# Substitutions in a nanobody against bacterial S-adenosylmethionine decarboxylase proenzyme

The site on bacterial S-adenosylmethionine decarboxylase proenzyme poses a mixed chemical problem. Its largely helical surface sets acidic side chains beside leucines and aromatic rings, so a binder must cover nonpolar patches without leaving buried carboxylates short of partners. All structures and outcomes here are computed rather than measured, so every effect on binding is a prediction.

Target: MHLVIDGYGGDIAKMWDEDLVRKFLYQYPDSLDMTRITEPKVLKYEAPKNEDSGVSGFVIIAESHISIHTFPRKDYINIDIFSCRSFNHELALEDVKESFGLTEVKTWLLDRGLEWLDERQGLAEAQDQRAALEARGPGNHRA

Starting nanobody: EVQLVESGGGLVQAGGSLRLSCVASGIINGFHSMAWYRQPPGNERDWVATINVRGTNYADSVKGRFTVSRDNAKNTLYLQMNSLEPEDTATYYCWDLPHFIWGQGTLVTVSS

This is the structural model for those sequences.
């Protein structure tokens, strides 16, 4: 399951706050029953074009990853929550909105890992899908 | 300006029950994610349970024995702990996700 979030209207102070982003990536995986396996990597980027400046971070979890990129001067944040297992995506969206003060969101829920209703079956189906994509190759631009 | 105060910890025999409370001040809590964590002596802080407007999640070690709930009118988070085991011995903390705030903790000791 892959929850992709584009967020708008966020709290500007929070979006500049490296420590807040680090704390979120450190603690929040627990609330989705996810196991963090690395320390979060978080940095504040002062871009040559000031509008591209923001805070970027990610954390590796046993199930995959969570990433955050803020663009306070663009009033924009993107957040990816990806797991090979199902998670409570409605709980996650609400928590993200509250944590960053988002007033508007655009979301995608990608049907990755729902094939893991049986863990073994889901793995086999994901491998088959990958093999099918590779067999098509770069020459199949129309598909 | 936001504070969390846990209470209700103490000494209890194995198989017993205990109810913890976490009172929040300075928070408007209608839809906030809150959680219980515990820190066994000499160990890291472990997640126990989470609650928000959409539901609850529990660690496998406490499912069926512990119940998280809240009273929004009192700004209070509860943890009902039943069928307590010596392995449940820990300092219990409440946590507020949006503000990243921990309480002081309340000690629970489960004796054999």
């Amino acid at each position: 399951m892959h929850l992709v979030i584009d967020g708008y209207g966020g709290d500007i102070a929070k979006m500049w706050d490296e420590d807040l982003v680090r704390k979120f990536l450190y603690q929040y995986p627990d609330s989705l029953d996810m196991t963090r396996i690395t320390e979060p990597k978080v940095l504040k980027y002062e871009a040559p074009k000031n509008e591209d400046s923001g805070v970027s971070g990610f954390v590796i979890i046993a199930e995959s990853h969570i990433s955050i990129h803020t663009f306070p001067r663009k009033d924009y944040i993107n957040i990816d929550i990806f797991s090979c297992r199902s998670f409570n995506h409605e709980l996650a969206l609400e928590d993200v909105k509250e944590s960053f003060g988002l007033t508007e969101v655009k979301t995608w829920l990608l049907d990755r890992g729902l094939e893991w209703l049986d863990e073994r079956q889901g793995l086999a189906e994901a491998q088959d899908q990958r093999a099918a994509l590779e067999a098509r190759g770069p020459g199949n631009h129309r598909a | 300006e936001v504070q969390l105060v846990e209470s209700g910890g103490g000494l209890v025999q194995a198989g017993g029950s205990l109810r913890l409370s976490c009172v929040a001040s300075g928070i408007i809590n209608g839809f906030h994610s809150m959680a219980w964590y515990r820190q066994p002596p000499g160990n890291e802080r472990d997640w126990v349970a989470t609650i928000n407007v959409r539901g609850t999640n529990y660690a496998d070690s406490v499912k069926g024995r512990f119940t998280v709930s809240r009273d929004n009118a009192k700004n209070t988070l509860y943890l009902q702990m039943n069928s307590l085991e010596p392995e449940d011995t820990a300092t219990y903390y409440c946590w507020d996700l949006p503000h990243f705030i921990w309480g002081q903790g309340t000690l629970v000791t489960v004796s054999s």

Numbering is sequential along each chain and follows no antibody scheme. Each variant is compared with its parent, the best design so far.

## F31R and L97F

Binder F31 in CDR1 grazes target E98, while L97 in CDR3 rests against target Y28 and D95. With F31R and L97F, the predicted interaction is undermined. The variant has no reliable pose, so neither substitution can be singled out, and the parent is kept.

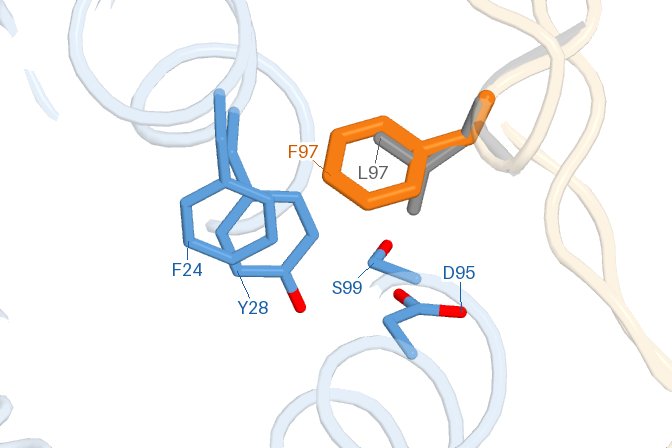
L97F overlaid on the parent's pose near target F24, Y28, D95 and S99, with the old side chain gray, the new one orange and target residues blue. In every panel, a dashed line is a polar contact in that particular model; the description keeps to bonds found in a majority of the models.

## T50N

Binder T50 in CDR2 lies against target S31 and hydrogen-bonds to it. Checked in silico, T50N looks like a downgrade and is dropped. No dependable pose emerges, but the longer amide may be unable to reproduce the fit of threonine's hydroxyl and methyl groups.

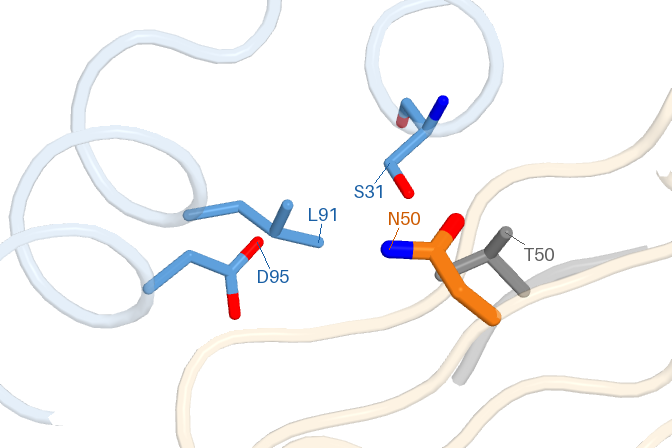
T50N near target S31, L91 and D95.

## N52L and L97F

Binder N52 in CDR2 touches target L91 and hydrogen-bonds to target D95, which binder L97 also contacts. Once N52L and L97F are introduced, binding is expected to decrease, so the parent stays. The pose is uncertain. Leucine cannot supply the side-chain hydrogen bond and phenylalanine may crowd its neighbors, but these effects are not separated.

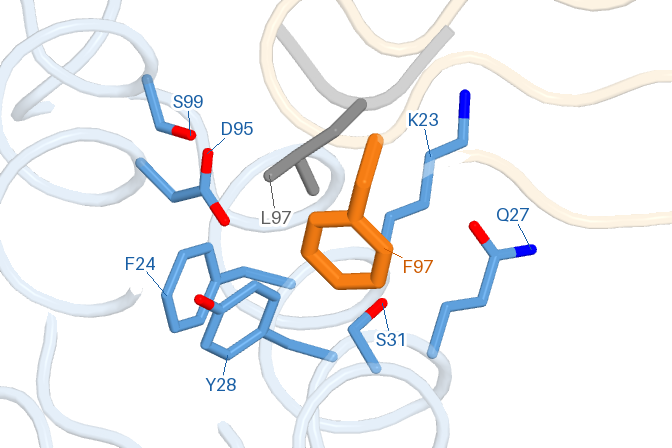
L97F among target F24, Y28, D95 and nearby residues.

## R54A

Binder R54 in CDR2 leans on target E90. The R54A variant is predicted to bind more tightly and becomes the parent. Alanine contacts both target E90 and E94. Arginine forms no salt bridge here despite the acidic surroundings, so its bulk and flexibility probably cost more than its charge returns.

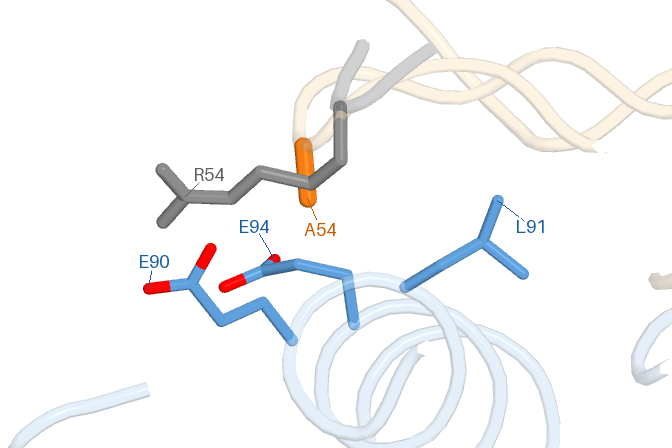
R54A near target E90, L91 and E94.

## T50M and L97H

T50M replaces the hydroxyl that bonds to target S31, and L97H puts a polar ring in place of the leucine beside target Y28 and D95. The pair greatly impairs modeled binding and is discarded. Without a trustworthy pose, poor fit at either position is only an inference.

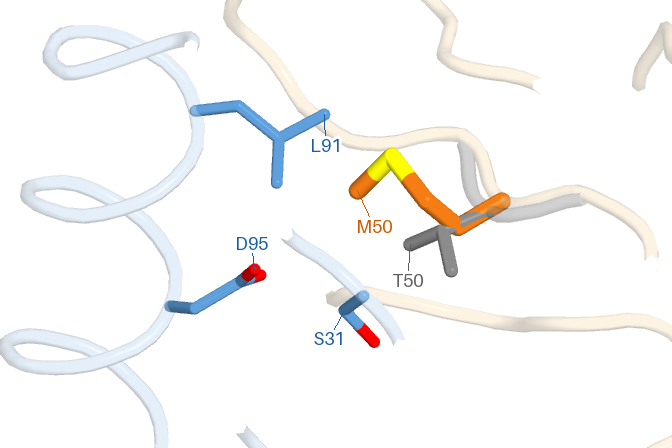
T50M overlaid on the parent's pose near target S31, L91 and D95.

## G55F and L97R

Binder G55 in CDR2 brushes target L91, and binder L97 meets target Y28 and D95. The predicted effect of G55F with L97R is much weaker binding, and the parent stands. No pose is well defined. Added bulk may strain CDR2, or arginine may suit the partly aromatic surroundings of position 97 poorly.

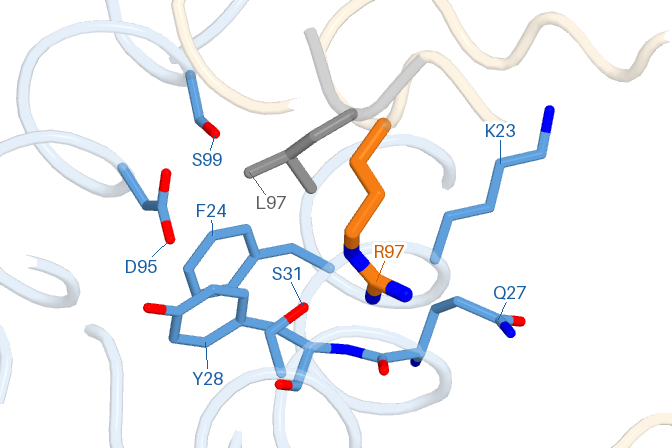
L97R overlaid on the parent's pose near target F24, Y28 and D95.

## P98R

Binder P98 in CDR3 sits against target E98. P98R leaves the predicted strength of the interaction about the same, and the parent is unchanged. Arginine forms a salt bridge with target E98 and a backbone hydrogen bond with target K14. Binder Y37 gains a bond to the backbone of target Q27, and binder L97 and F100 reach target S99. The cost of desolvating charges or losing proline's rigidity may offset these gains.

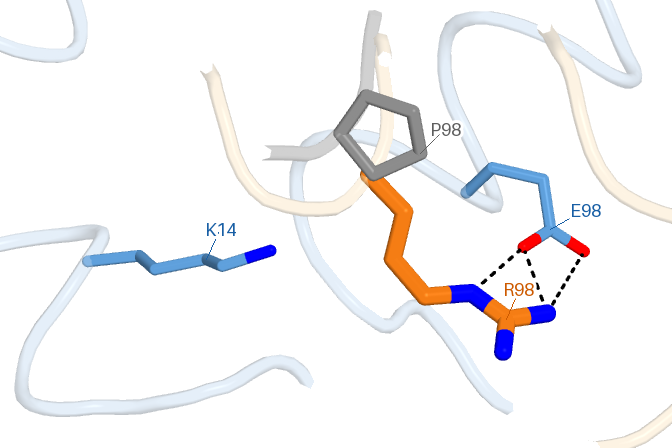
P98R near target K14 and E98.

## H32Y and V53R

Binder H32 in CDR1 contacts target E98, and V53 in CDR2 contacts target E94. In silico, H32Y with V53R looks like a step down and is not retained. Tyrosine only skims target E98, while arginine forms salt bridges with target E94 and E98 but approaches target K97. That repulsion, or the looser contact at position 32, may outweigh the bridges.

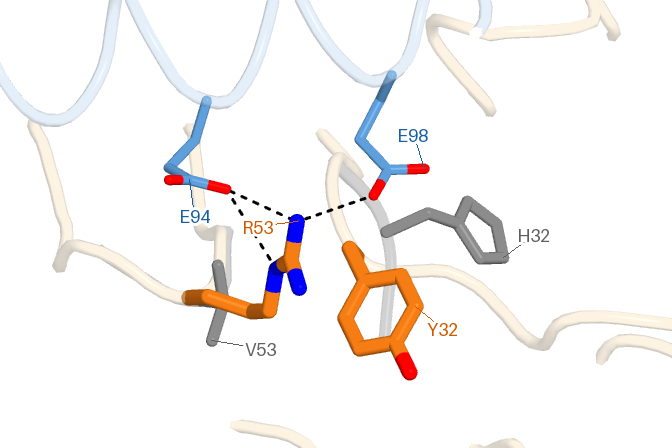
V53R and H32Y near target E94 and E98.

## A59Y

Binder A59 in CDR2 has no persistent target contact. With A59Y, binding is expected to stay level, and alanine is kept. The ring makes only glancing contact with target D33, probably too little to matter.

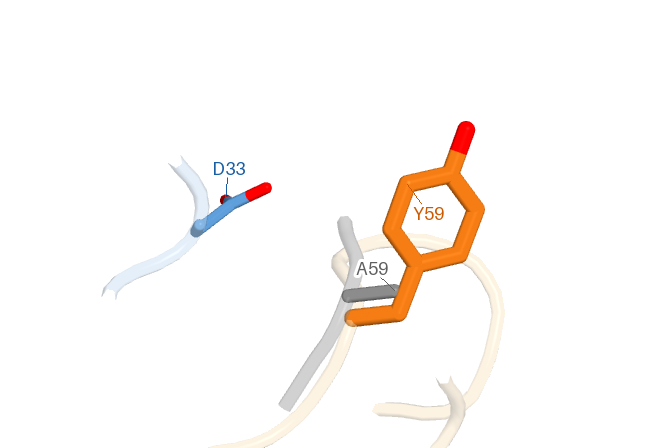
A59Y near target D33.

## V53S and H99Y

Binder V53 lies against target E94, whereas H99 in CDR3 has no stable partner. The variant with V53S and H99Y is predicted to bind more tightly and becomes the parent. Serine scarcely reaches target E94, and tyrosine makes no lasting contact. Elsewhere, binder T50 gains contact with target L91, and binder L97 with target F24. The interface may settle more closely, though neither substitution can take sole credit.

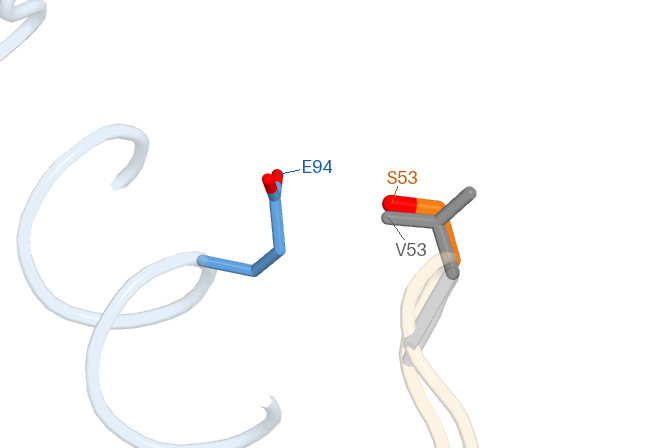
V53S near target E94.

## T50V and T56N

Binder T50 now touches target L91 as well as bonding to S31, and T56 in CDR2 has a backbone hydrogen bond with target N88. T50V with T56N impairs predicted binding and is set aside. Asparagine keeps the backbone bond. Valine keeps the packing but loses the bond to target S31, and binder L97 leaves target F24. The missing hydroxyl is a plausible cause, although T56N may contribute.

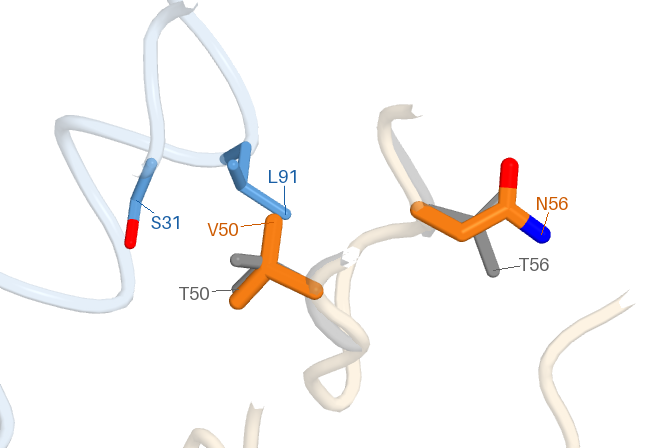
T50V and T56N with target S31 and L91.

## S33I and T50V

Binder S33 in CDR1 hydrogen-bonds to target D95 and has a backbone bond with target E98, while binder T50 bonds to target S31. The computed effect of S33I with T50V is far weaker binding, so neither is adopted. The pose is unresolved, but removing both hydroxyls may leave polar target groups unpaired.

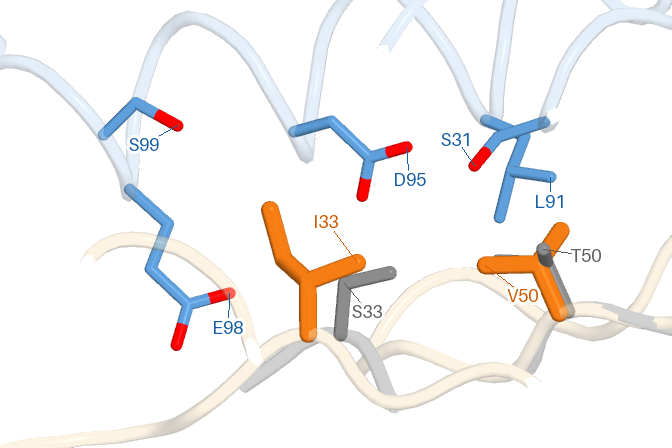
T50V and S33I near target S31, L91, D95 and E98.

## H32E and A54R

Binder H32 lightly touches target E98, and binder A54 rests on target E94. With H32E and A54R, the predicted interaction is severely undermined, and the parent remains. No reliable pose is available. Glutamate may repel target E98, and arginine reverses the earlier favorable substitution.

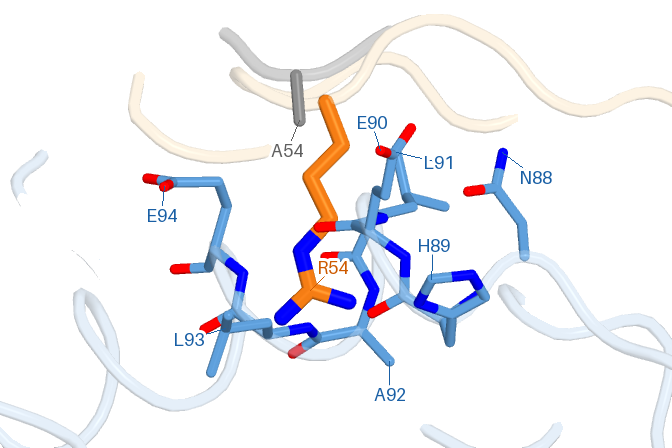
A54R overlaid on the parent's pose beside target residues N88 through E94.

## A54Y

A54Y places a large ring where alanine meets target E94. Checked computationally, it looks like a downgrade and is dropped. Tyrosine hydrogen-bonds to target E90 and lies against E90 and L91. However, binder T50, T56 and L97 lose their respective contacts with target L91, N88 and F24, suggesting that bulk here displaces other parts of the interface.

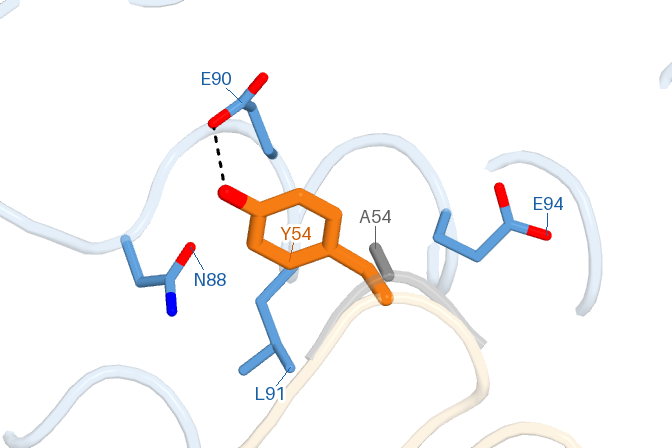
A54Y near target N88, E90, L91 and E94.

## H32Y and S33R

Binder H32 grazes target E98, and binder S33 bonds to target D95 and E98. Once H32Y and S33R are introduced, binding is expected to fall sharply, so the parent is kept. The pose is uncertain, but arginine may be too long for the space that serine occupies, despite its complementary charge.

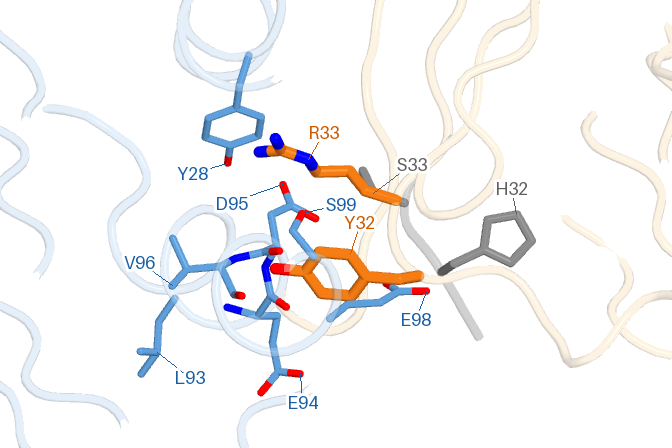
S33R and H32Y overlaid on the parent's pose near target Y28, E94, D95 and E98.

## F31L and P98R

Binder F31 and P98 each make marginal contact with target E98. The variant with F31L and P98R is predicted to bind far more tightly and is carried forward. Arginine forms a salt bridge with target E98, while leucine has no persistent contact. Binder S33 loses its backbone bond with target E98, and binder F100 leaves target L20. The contacts do not explain so large a gain. Because P98R alone is neutral in an earlier parent, the benefit may depend on F31L or on the intervening V53S and H99Y.

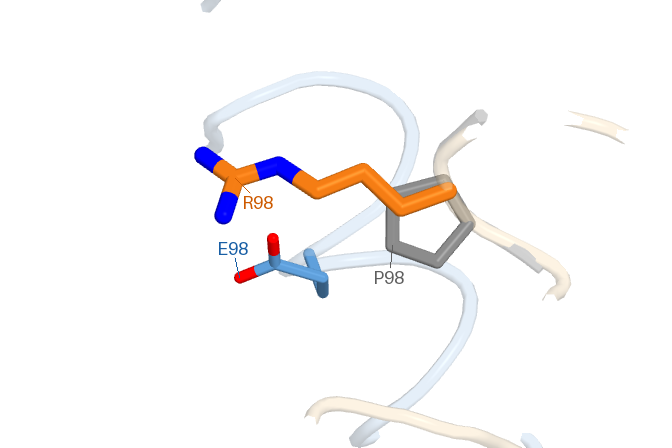
P98R near target E98.

## F31L, V53S, R54A, P98R and H99Y together

The best design carries these five substitutions. Its interface is modeled with confidence, and its predicted binding is far stronger than that of the starting nanobody.

Final nanobody: EVQLVESGGGLVQAGGSLRLSCVASGIINGLHSMAWYRQPPGNERDWVATINSAGTNYADSVKGRFTVSRDNAKNTLYLQMNSLEPEDTATYYCWDLRYFIWGQGTLVTVSS

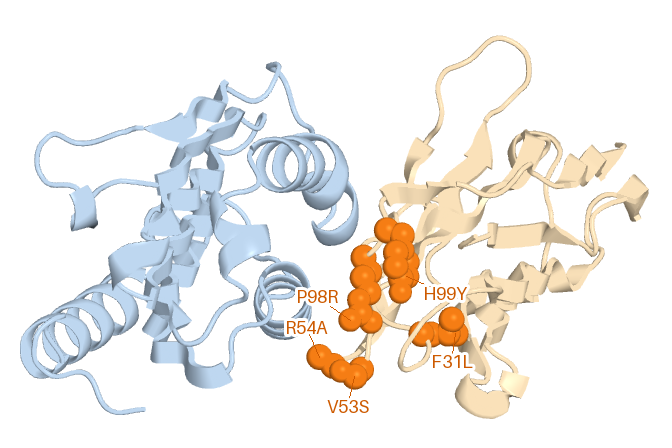
The final complex, with the target pale blue, the binder pale orange and side chains that differ from the start as orange spheres.

The predictions favor compact polar side chains on the binder: S33 and N52 bonding to target D95, T50 to target S31, and S53 to target E94. They also favor a small residue at position 54, where alanine outperforms arginine and tyrosine. Binder R98 pairs with target E98, though a gain appears only in combination.

Binder L97 covers target F24 and Y28, and every variant replacing it fares worse, always alongside another substitution. Binder F100 meets target K23 and F24, while binder Y37, W47, W95 and W102 line the target stretch from Q27 to D33. These aromatic residues carry much of the modeled interface, but replacements for them are untested.

The predictions argue against bulk at position 54 and against losing the threonine at 50. Less directly, they disfavor replacing the serine at 33 or putting a ring or charge at 97. Adding arginine simply because the site is acidic is unreliable, since a new salt bridge does not by itself ensure stronger predicted binding.